A phenylalanine flanked by two prolines marks the loop-rich site on our target, a murein L,D-transpeptidase catalytic domain family protein from Bacteroidota. The binder is a 71-residue helical miniprotein. Every structure here is a computed model, and every outcome is inferred from such models rather than measured.

The target sequence: MLYKLCFPLLLLGCIHCSGRKEHKTNRKPVPSTGTTTVSEETKRTETYAGRLLTYAQQNGYATDLAFLVDMKSSSGSNRFFVYSFEKKKIINKGLVTHGNCGEAFLTERRYGNTVGCNCTSLGKYKIGKKYYGRFGLAYKLHGLESTNNKAFERFVVLHGHSCVPDSETKPFPICQSNGCPTVSPHFLETLATYINKSEKPILLWIYE

The starting binder: QKFTKEQLEALLAFFEMKESGELEEYEKSGDPDAKVLLANMKRYVKAHADKMKKNGITNAEDVKEAMRKAQ

In silico complex, binder last:
């Protein structure tokens, strides 16, 4: 809702991109004076995805897809990626919180792995068993690195909350969590379709 | 202590909404999604209040000047 309200205001020409069919043979190449730049998001994602596929193959995790969270991006940006190793691209994305680190609202990014710190823990996770808790459907997360190896003890889980919208709010931030990666209820349902049908555990990599 | 690009973009959006009257319209709308976004934006601005004071930021133009200096 708010994203749509902000969108009309940002579109002060009251001009939506018309859905006109642009396919007449108007494909004249414009001379390029430089290299076409792949987005920074795409470059980062491909780098981490390549490393994660190798890790999954070596350790017996799912090799058809994985989840990537780019914490370098703002919380109002779709920074949770479903990456298909088979298609070599992002096939779905959404918003995700980061931990507040015990602040009323965290302003300077930091991360932590100490019981009670309320920070996000960076690193690779195995997505574990589902359960139904205070916020409905949740998936237990198992940290696989020294940076996140307390995650299970800290009850770090993947879950939903209505404070997380379905559409980007950038440049505005979204809500923060007590350390759990939290997504919209609708996006969690989408993620559940991937998790529940996978025979091997799906990896989640939270990185910056 | 300087603001990041992300922080300046968020502050600019907040001050522009405030100065245009859009922030007040969102508050009056009664939309649950608007209430959540506004609460987070207000919390964000409050959390930066000391840093904004130290950097002389009180309005959208101050934020734009800070963004120009950060280039």
């Amino acid at each position: 809702m708010l994203y749509k309200l902000c969108f009309p205001l940002l579109l002060l020409g009251c001009i939506h991109c018309s859905g006109r069919k642009e396919h007449k043979t108007n494909r004249k190449p414009v001379p390029s004076t430089g290299t076409t730049t792949v987005s920074e998001e795409t470059k980062r994602t491909e780098t981490y995805a390549g490393r994660l596929l190798t890790y999954a193959q070596q350790n017996g995790y799912a090799t058809d897809l994985a989840f990537l969270v780019d914490m370098k991006s703002s919380s109002g940006s779709n920074r949770f990626f479903v990456y298909s190793f088979e298609k070599k691209k992002i096939i779905n994305k959404g918003l995700v919180t980061h931990g507040n680190c015990g602040e009323a609202f965290l302003t300077e990014r930091r991360y932590g792995n100490t019981v009670g710190c309320n920070c996000t823990s960076l690193g690779k996770y195995k997505i574990g068993k589902k359960y139904y808790g205070r916020f409905g459907l949740a998936y237990k997360l198992h940290g696989l690195e020294s940076t996140n190896n307390k995650a299970f003890e800290r009850f770090v889980v993947l879950h939903g909350h209505s404070c997380v919208p379905d559409s980007e709010t950038k440049p505005f931030p979204i809500c923060q969590s007590n350390g759990c990666p939290t997504v919209s209820p609708h996006f969690l349902e989408t993620l559940a379709t991937y998790i529940n049908k996978s025979e091997k555990p799906i990896l989640l990599w939270i990185y910056e | 202590q300087k603001f990041t690009k992300e922080q300046l973009e968020a502050l600019l959006a907040f001050f522009e909404m405030k100065e245009s009257g859009e922030l007040e319209e969102y508050e009056k709308s009664g939309d649950p999604d608007a209430k959540v976004l506004l609460a987070n934006m207000k919390r964000y601005v409050k959390a930066h209040a000391d840093k904004m004071k130290k950097n002389g930021i009180t309005n959208a133009e101050d934020v734009k000047e800070a963004m120009r200096k950060a280039q």

That phenylalanine is the target's Phe172, between Pro171 and Pro173. At the start, Ala13, Met17 and Met41 of the binder rest against it, while the binder's helix 3 also reaches a second target loop bearing Phe105, Thr107 and Glu108. Mutations are always in the binder, and each variant is compared with its parent, the best design so far.

Introduced into the starting design, His48→Leu produces a predicted gain in binding. Both side chains lie against the target's Thr107 from helix 3, but leucine may suit its methyl group better than a polar ring does. The binder also resettles: its Met41 reaches the target's Pro173 and its Tyr44 reaches Thr107, while its Gln7 loses a hydrogen bond to the target's Glu108. This variant becomes the parent.

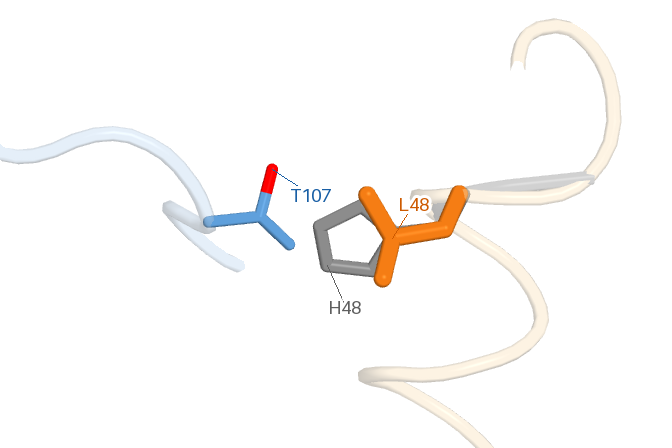
His48→Leu beside the target's Thr107, with the old side chain gray, the new one orange and target residues blue. Here and below, any dashes link polar atoms that lie close in one sampled model; the description keeps to bonds found in a majority of the models.

The short version for Glu16→Phe + Glu22→Asp: predicted binding is worse. Position 16 has no steady target contact in either form, and position 22 only grazes the target. The pose moves and the binder's Met41 leaves the target's Pro173, but the local contacts do not say which mutation is responsible.

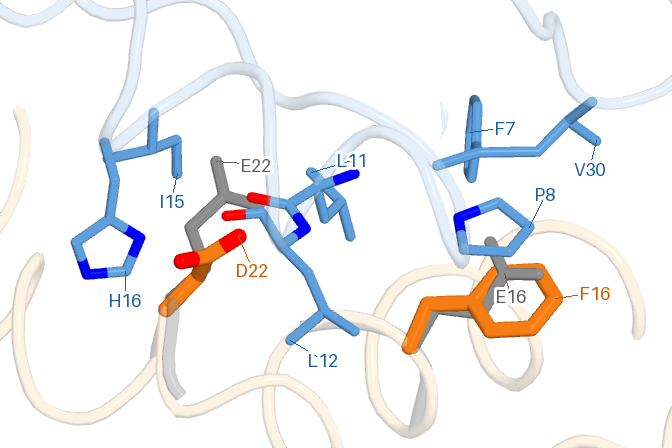
Glu16→Phe + Glu22→Asp, with target residues including Phe7, Leu11 and Leu12.

Here is the call for Glu16→Asp + Glu22→Gly + Asn40→Met: predicted binding is sharply down. Met40, in helix 3, keeps asparagine's contact with the target's Phe105 and adds Ile174 and Cys175, yet the binder's Met41 again leaves the target's Pro173. Aspartate and glycine are poor helix formers and may weaken helices 1 and 2, though no mutation is isolated here.

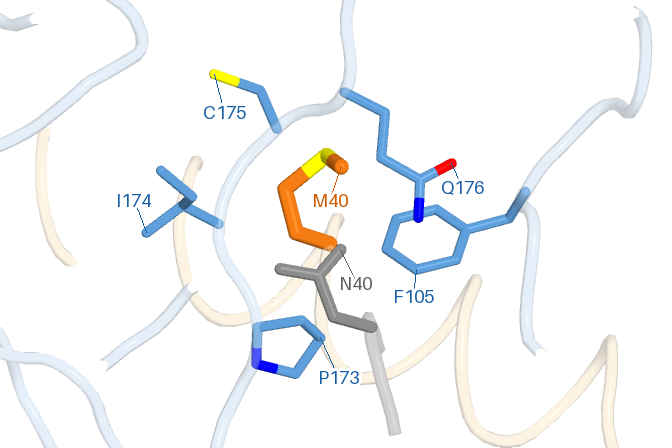
Asn40→Met among the target's Phe105, Ile174 and Cys175.

Placed in the parent, Ala47→Thr produces a predicted loss in binding. Alanine only brushes the target's Phe105 and Thr107, whereas threonine presses on Thr107. Meanwhile the binder's Ala13 comes off the target's Phe172, so the branched side chain may be nudging the binder out of place.

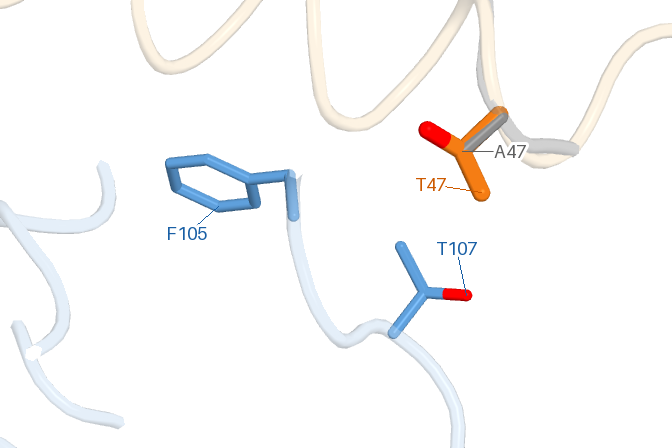
Ala47→Thr next to the target's Phe105 and Thr107.

For Leu37→Val + Asn40→Met + Tyr44→Asn, the short version is much weaker expected binding. No reliable docking emerges. In the parent, these helix 3 positions cover the target's Pro8, Thr169, Phe172, Phe105, Thr107 and Pro173. Removing the broad ring of Tyr44 is a plausible cause, but the effects cannot be separated.

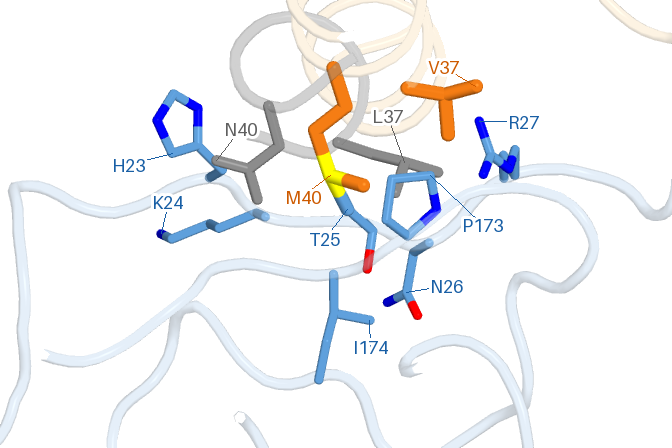
Leu37→Val + Asn40→Met, with target residues including Pro173 and Ile174.

The call for Ala10→Leu + Met41→His is that predicted binding is down. Leu10 reaches the target's Pro173, where alanine only grazed Pro171. His41 keeps the target's Phe172 but gives up Pro173. The binder's Tyr44 gains a hydrogen bond to the target's backbone at Thr107, apparently too little to offset crowding at position 10 or added polarity at 41.

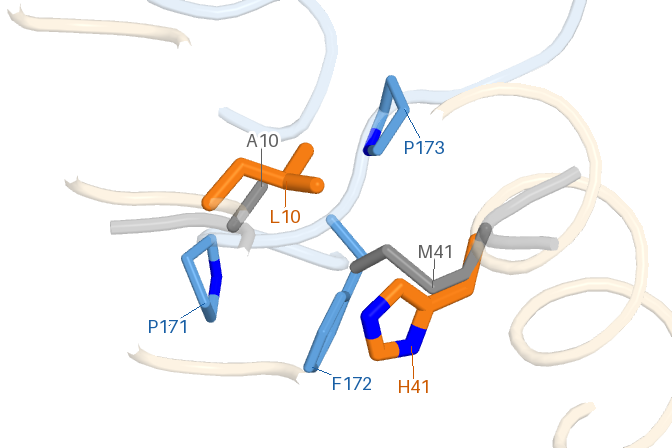
Ala10→Leu + Met41→His around the target's Pro171, Phe172 and Pro173.

On its own, Ala13→His produces a large loss in modelled binding. This helix 1 position now touches the target's Pro171 as well as Phe172, while the binder's Leu37 loses Phe172. A rigid, polar ring seems a poor partner for this nonpolar surface.

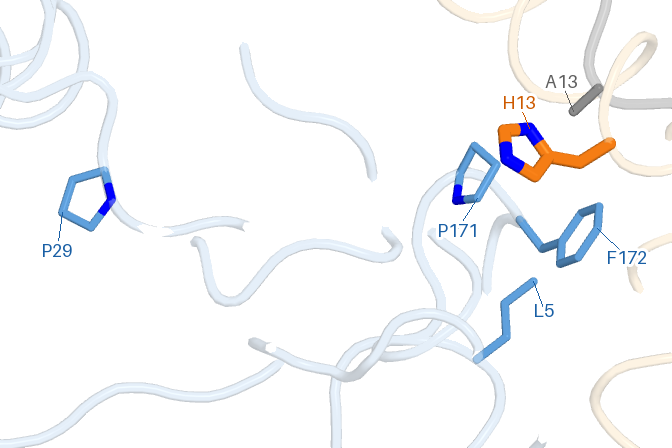
Ala13→His facing the target's Pro171 and Phe172.

In short, Lys5→Tyr + Leu48→Pro is predicted to bind far worse. The model finds no dependable placement. Lys5 has no steady target contact in the parent, whereas Leu48 rests on the target's Thr107. Proline cannot donate a backbone hydrogen bond, so a disrupted helix 3 is the natural suspect.

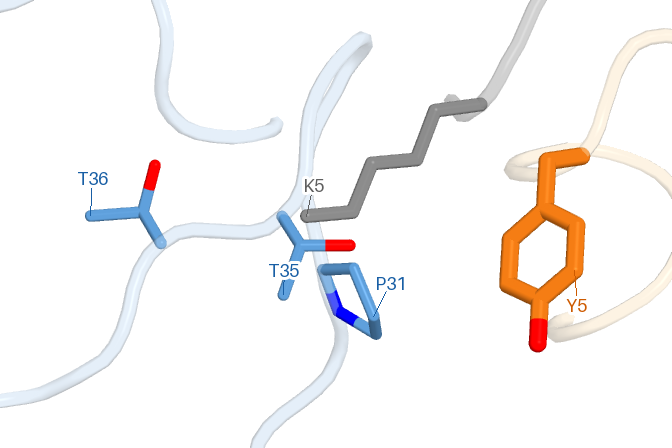
Lys5→Tyr with the target's Pro31, Thr35 and Thr36.

Here is the call for Ala13→Leu + Leu37→Thr: predicted binding is up. Leu13 spans the target's Pro171 and Phe172, as histidine did, but with a nonpolar surface. The smaller Thr37 keeps the target's Thr169 and releases Pro8 and Phe172. The binder's Phe14, Asp33 and Val36 now meet the target's Phe172, Pro165 and Cys163, respectively, although its Met41 leaves Pro173. Growing one side chain while shrinking the other may improve the fit, and the pair is carried forward as the new parent.

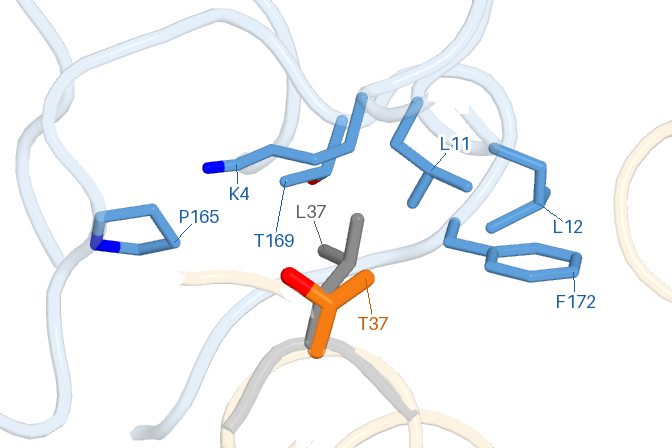
Ala13→Leu + Leu37→Thr, shown at position 37 near the target's Pro165, Thr169 and Phe172.

Introduced into this parent, Thr37→Ser produces a large predicted loss. Serine retains the hydroxyl but lacks the methyl group, and packing on the target's Thr169 fades to a graze. The binder also loses its contacts with the target's Pro165 and Cys175, and its Lys51 loses a salt bridge to the target's Glu108. That methyl may help seat the whole helix.

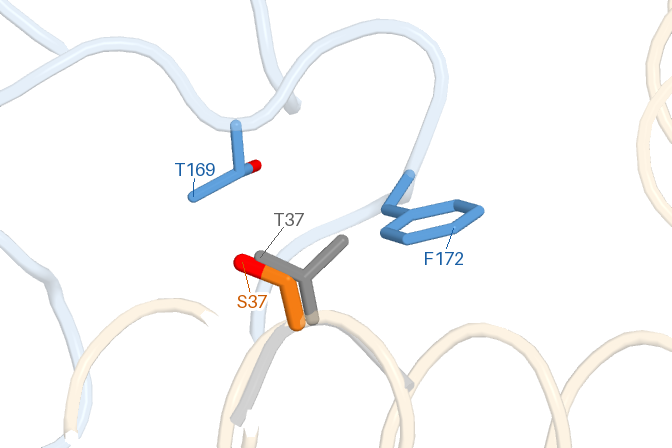
Thr37→Ser beside the target's Thr169 and Phe172.

The short version for Glu25→Asp + Asn40→Tyr: computed binding is much worse. Position 25 has no steady target contact either way. Tyr40 adds the target's Phe105 and Cys163 to asparagine's partners, Ile174 and Cys175. Touching more is no guarantee of fitting better: the ring may be too bulky, or aspartate may weaken helix 2.

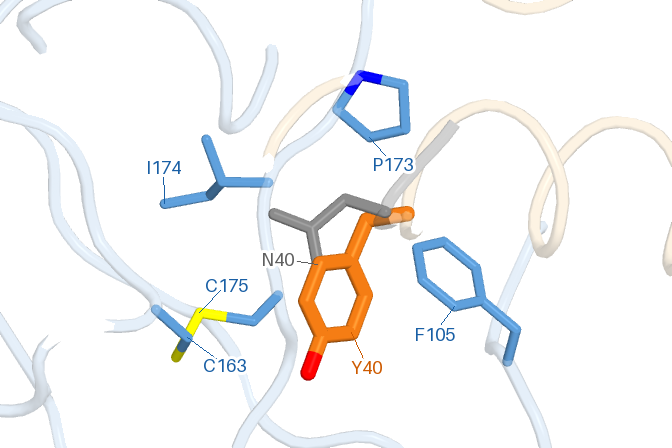
Asn40→Tyr among the target's Phe105, Cys163, Ile174 and Cys175.

For Leu13→Asp + Glu16→Arg + Tyr44→Phe, the call is a steep drop in predicted binding. Phe44 keeps tyrosine's partners, and Arg16 finds no steady one. Asp13 still lies against the target's Pro171 and Phe172, which offer little to compensate a charge taken out of water. That is the likeliest cost, though it is not isolated.

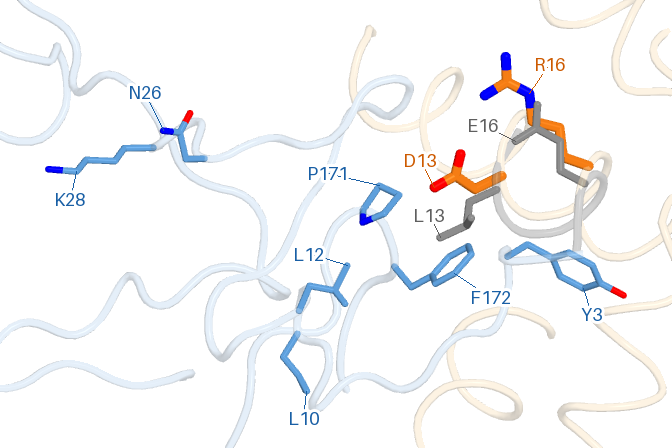
Leu13→Asp + Glu16→Arg + Tyr44→Phe, shown at positions 13 and 16 with target residues including Pro171 and Phe172.

Made alone, Asp33→Asn produces a loss in expected binding. Both residues pack on the target's Pro165 from helix 3. Asparagine removes a like-charge encounter with the target's Asp166, but the hydrogen bond to that residue's backbone goes too. In this setting, the bond may be worth more than the relief.

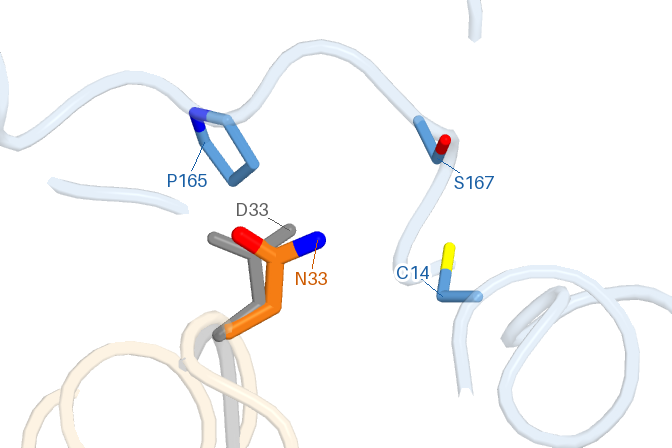
Asp33→Asn near the target's Pro165 and Ser167.

The short version for Gln7→Lys + Ala10→Ser + Tyr26→His: predicted binding is far weaker. The binder no longer docks convincingly. In the parent, Gln7 hydrogen-bonds to the target's backbone at Thr107, Ala10 sits on the target's Pro171, and Tyr26 lies on the target's Leu5. Disturbing any of these could matter.

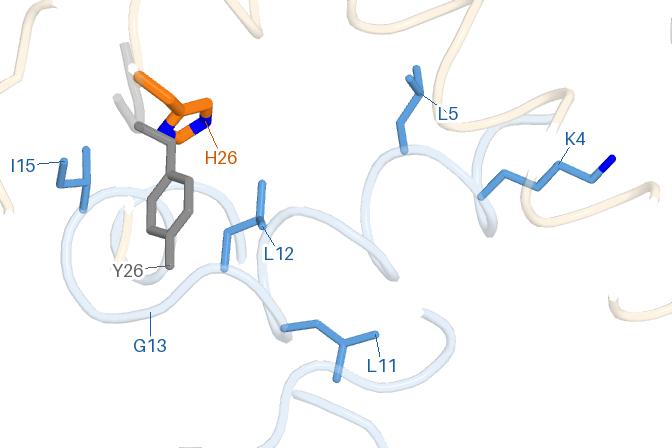
Tyr26→His with target residues including Lys4, Leu5 and Leu11.

Here is the call for Leu13→Met + Ser20→Gln + Glu22→Pro: modelled binding is far down. Met13 keeps the target's Pro171 and Phe172 and adds Leu11, Gln20 only skims the target, and Pro22 makes no steady contact. The contacts offer no clear explanation, though proline may distort helix 2.

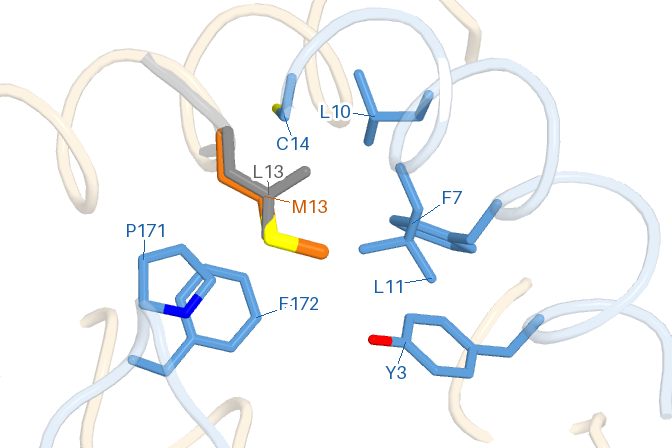
Leu13→Met amid the target's Leu11, Pro171 and Phe172.

Introduced into the parent, Phe14→Tyr produces a predicted loss in binding. Phenylalanine packs against the target's Phe172 from helix 1, but tyrosine scarcely reaches it. The added hydroxyl probably needs room or water that this arrangement cannot supply.

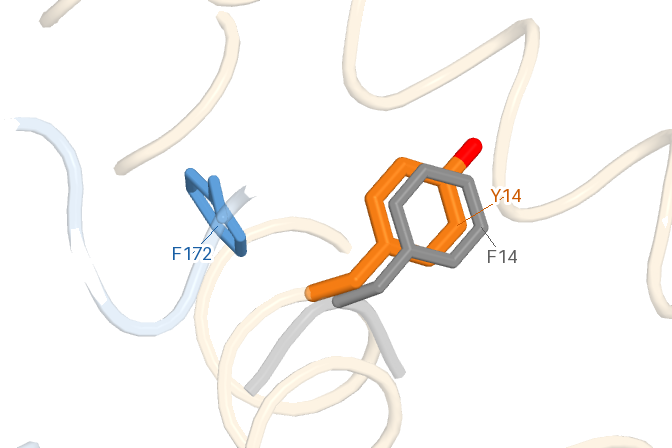
Phe14→Tyr beside the target's Phe172.

In brief, Tyr26→Glu is expected to bind much worse. Glutamate, in helix 2, still touches the target's Leu5 and gains a hydrogen bond to the backbone of the target's Met1, while the binder's Asp33 leaves the target's Pro165. A charged side chain seems a poor substitute for an aromatic ring along this greasy stretch of the target.

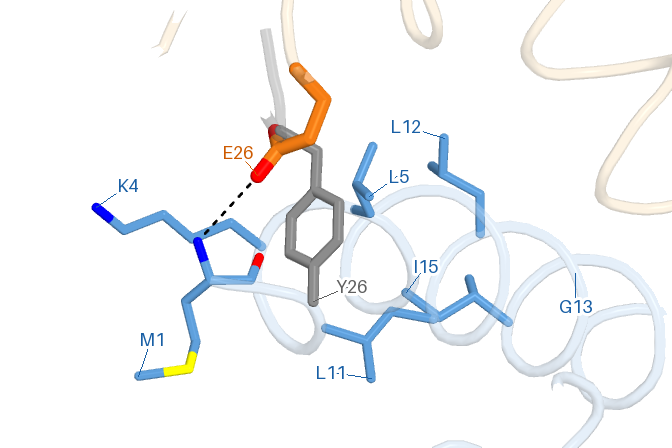
Tyr26→Glu near the target's Met1, Lys4 and Leu5.

The call for Asp33→Asn + Val36→Ala + Val45→Met is that predicted binding is up. Asn33 again keeps the target's Pro165 and sheds both the hydrogen bond and the repulsion at Asp166. Ala36 gives up the target's Cys163, and position 45 has no steady target contact before or after. The binder's Thr4 gains the target's Glu108 as its Lys51 salt bridge goes, and its Asn40 trades the target's Cys175 for Phe105. Since Asp33→Asn alone is unfavorable in the same parent, the gain appears to need one or both valine replacements, perhaps through a reseating of helix 3. All three mutations are kept.

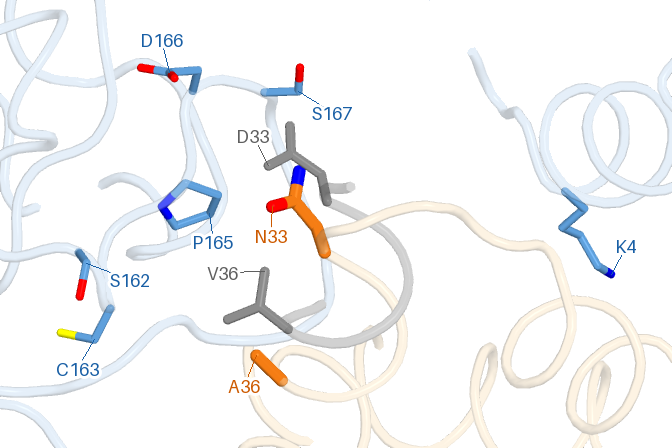
Asp33→Asn + Val36→Ala near the target's Cys163, Pro165 and Asp166.

That variant is the best design overall, with a confidently modelled interface and far better predicted binding than the start. It carries Ala13→Leu + Asp33→Asn + Val36→Ala + Leu37→Thr + Val45→Met + His48→Leu.

Its sequence: QKFTKEQLEALLLFFEMKESGELEEYEKSGDPNAKATLANMKRYMKALADKMKKNGITNAEDVKEAMRKAQ

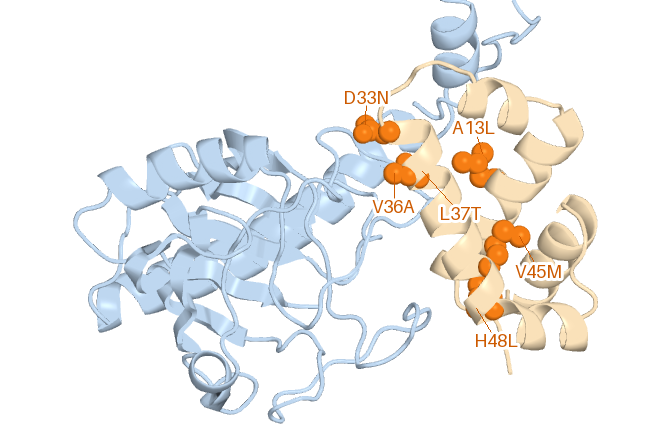
The final complex, with the target pale blue, the binder pale orange and side chains that differ from the start as orange spheres.

What does this target want? The predictions favor a nonpolar cradle for its Pro171 and Phe172, built from the binder's Ala10, Leu13, Phe14, Met17 and Met41. They favor threonine over serine at binder position 37, against the target's Thr169, and an aromatic ring at 26, near the target's Leu5 or Phe7. At the second loop, they favor leucine at 48 against the target's Thr107, with a small alanine at 47. The binder's Tyr44 bridges the two loops, although it is never varied alone.

The best model also retains polar contacts: the binder's Glu6 pairs with the target's Arg109, and its Gln7 and Arg43 hydrogen-bond to the target's backbone at Thr107 and Ala104. Asparagine at binder position 33 is favored only in company with Ala36 and Met45.

The predictions argue against polar or charged groups at binder positions 13 and 14, and against glutamate at 26. More tentatively, since these changes come only in combinations, they discourage bulky residues at 40 and proline within the helices.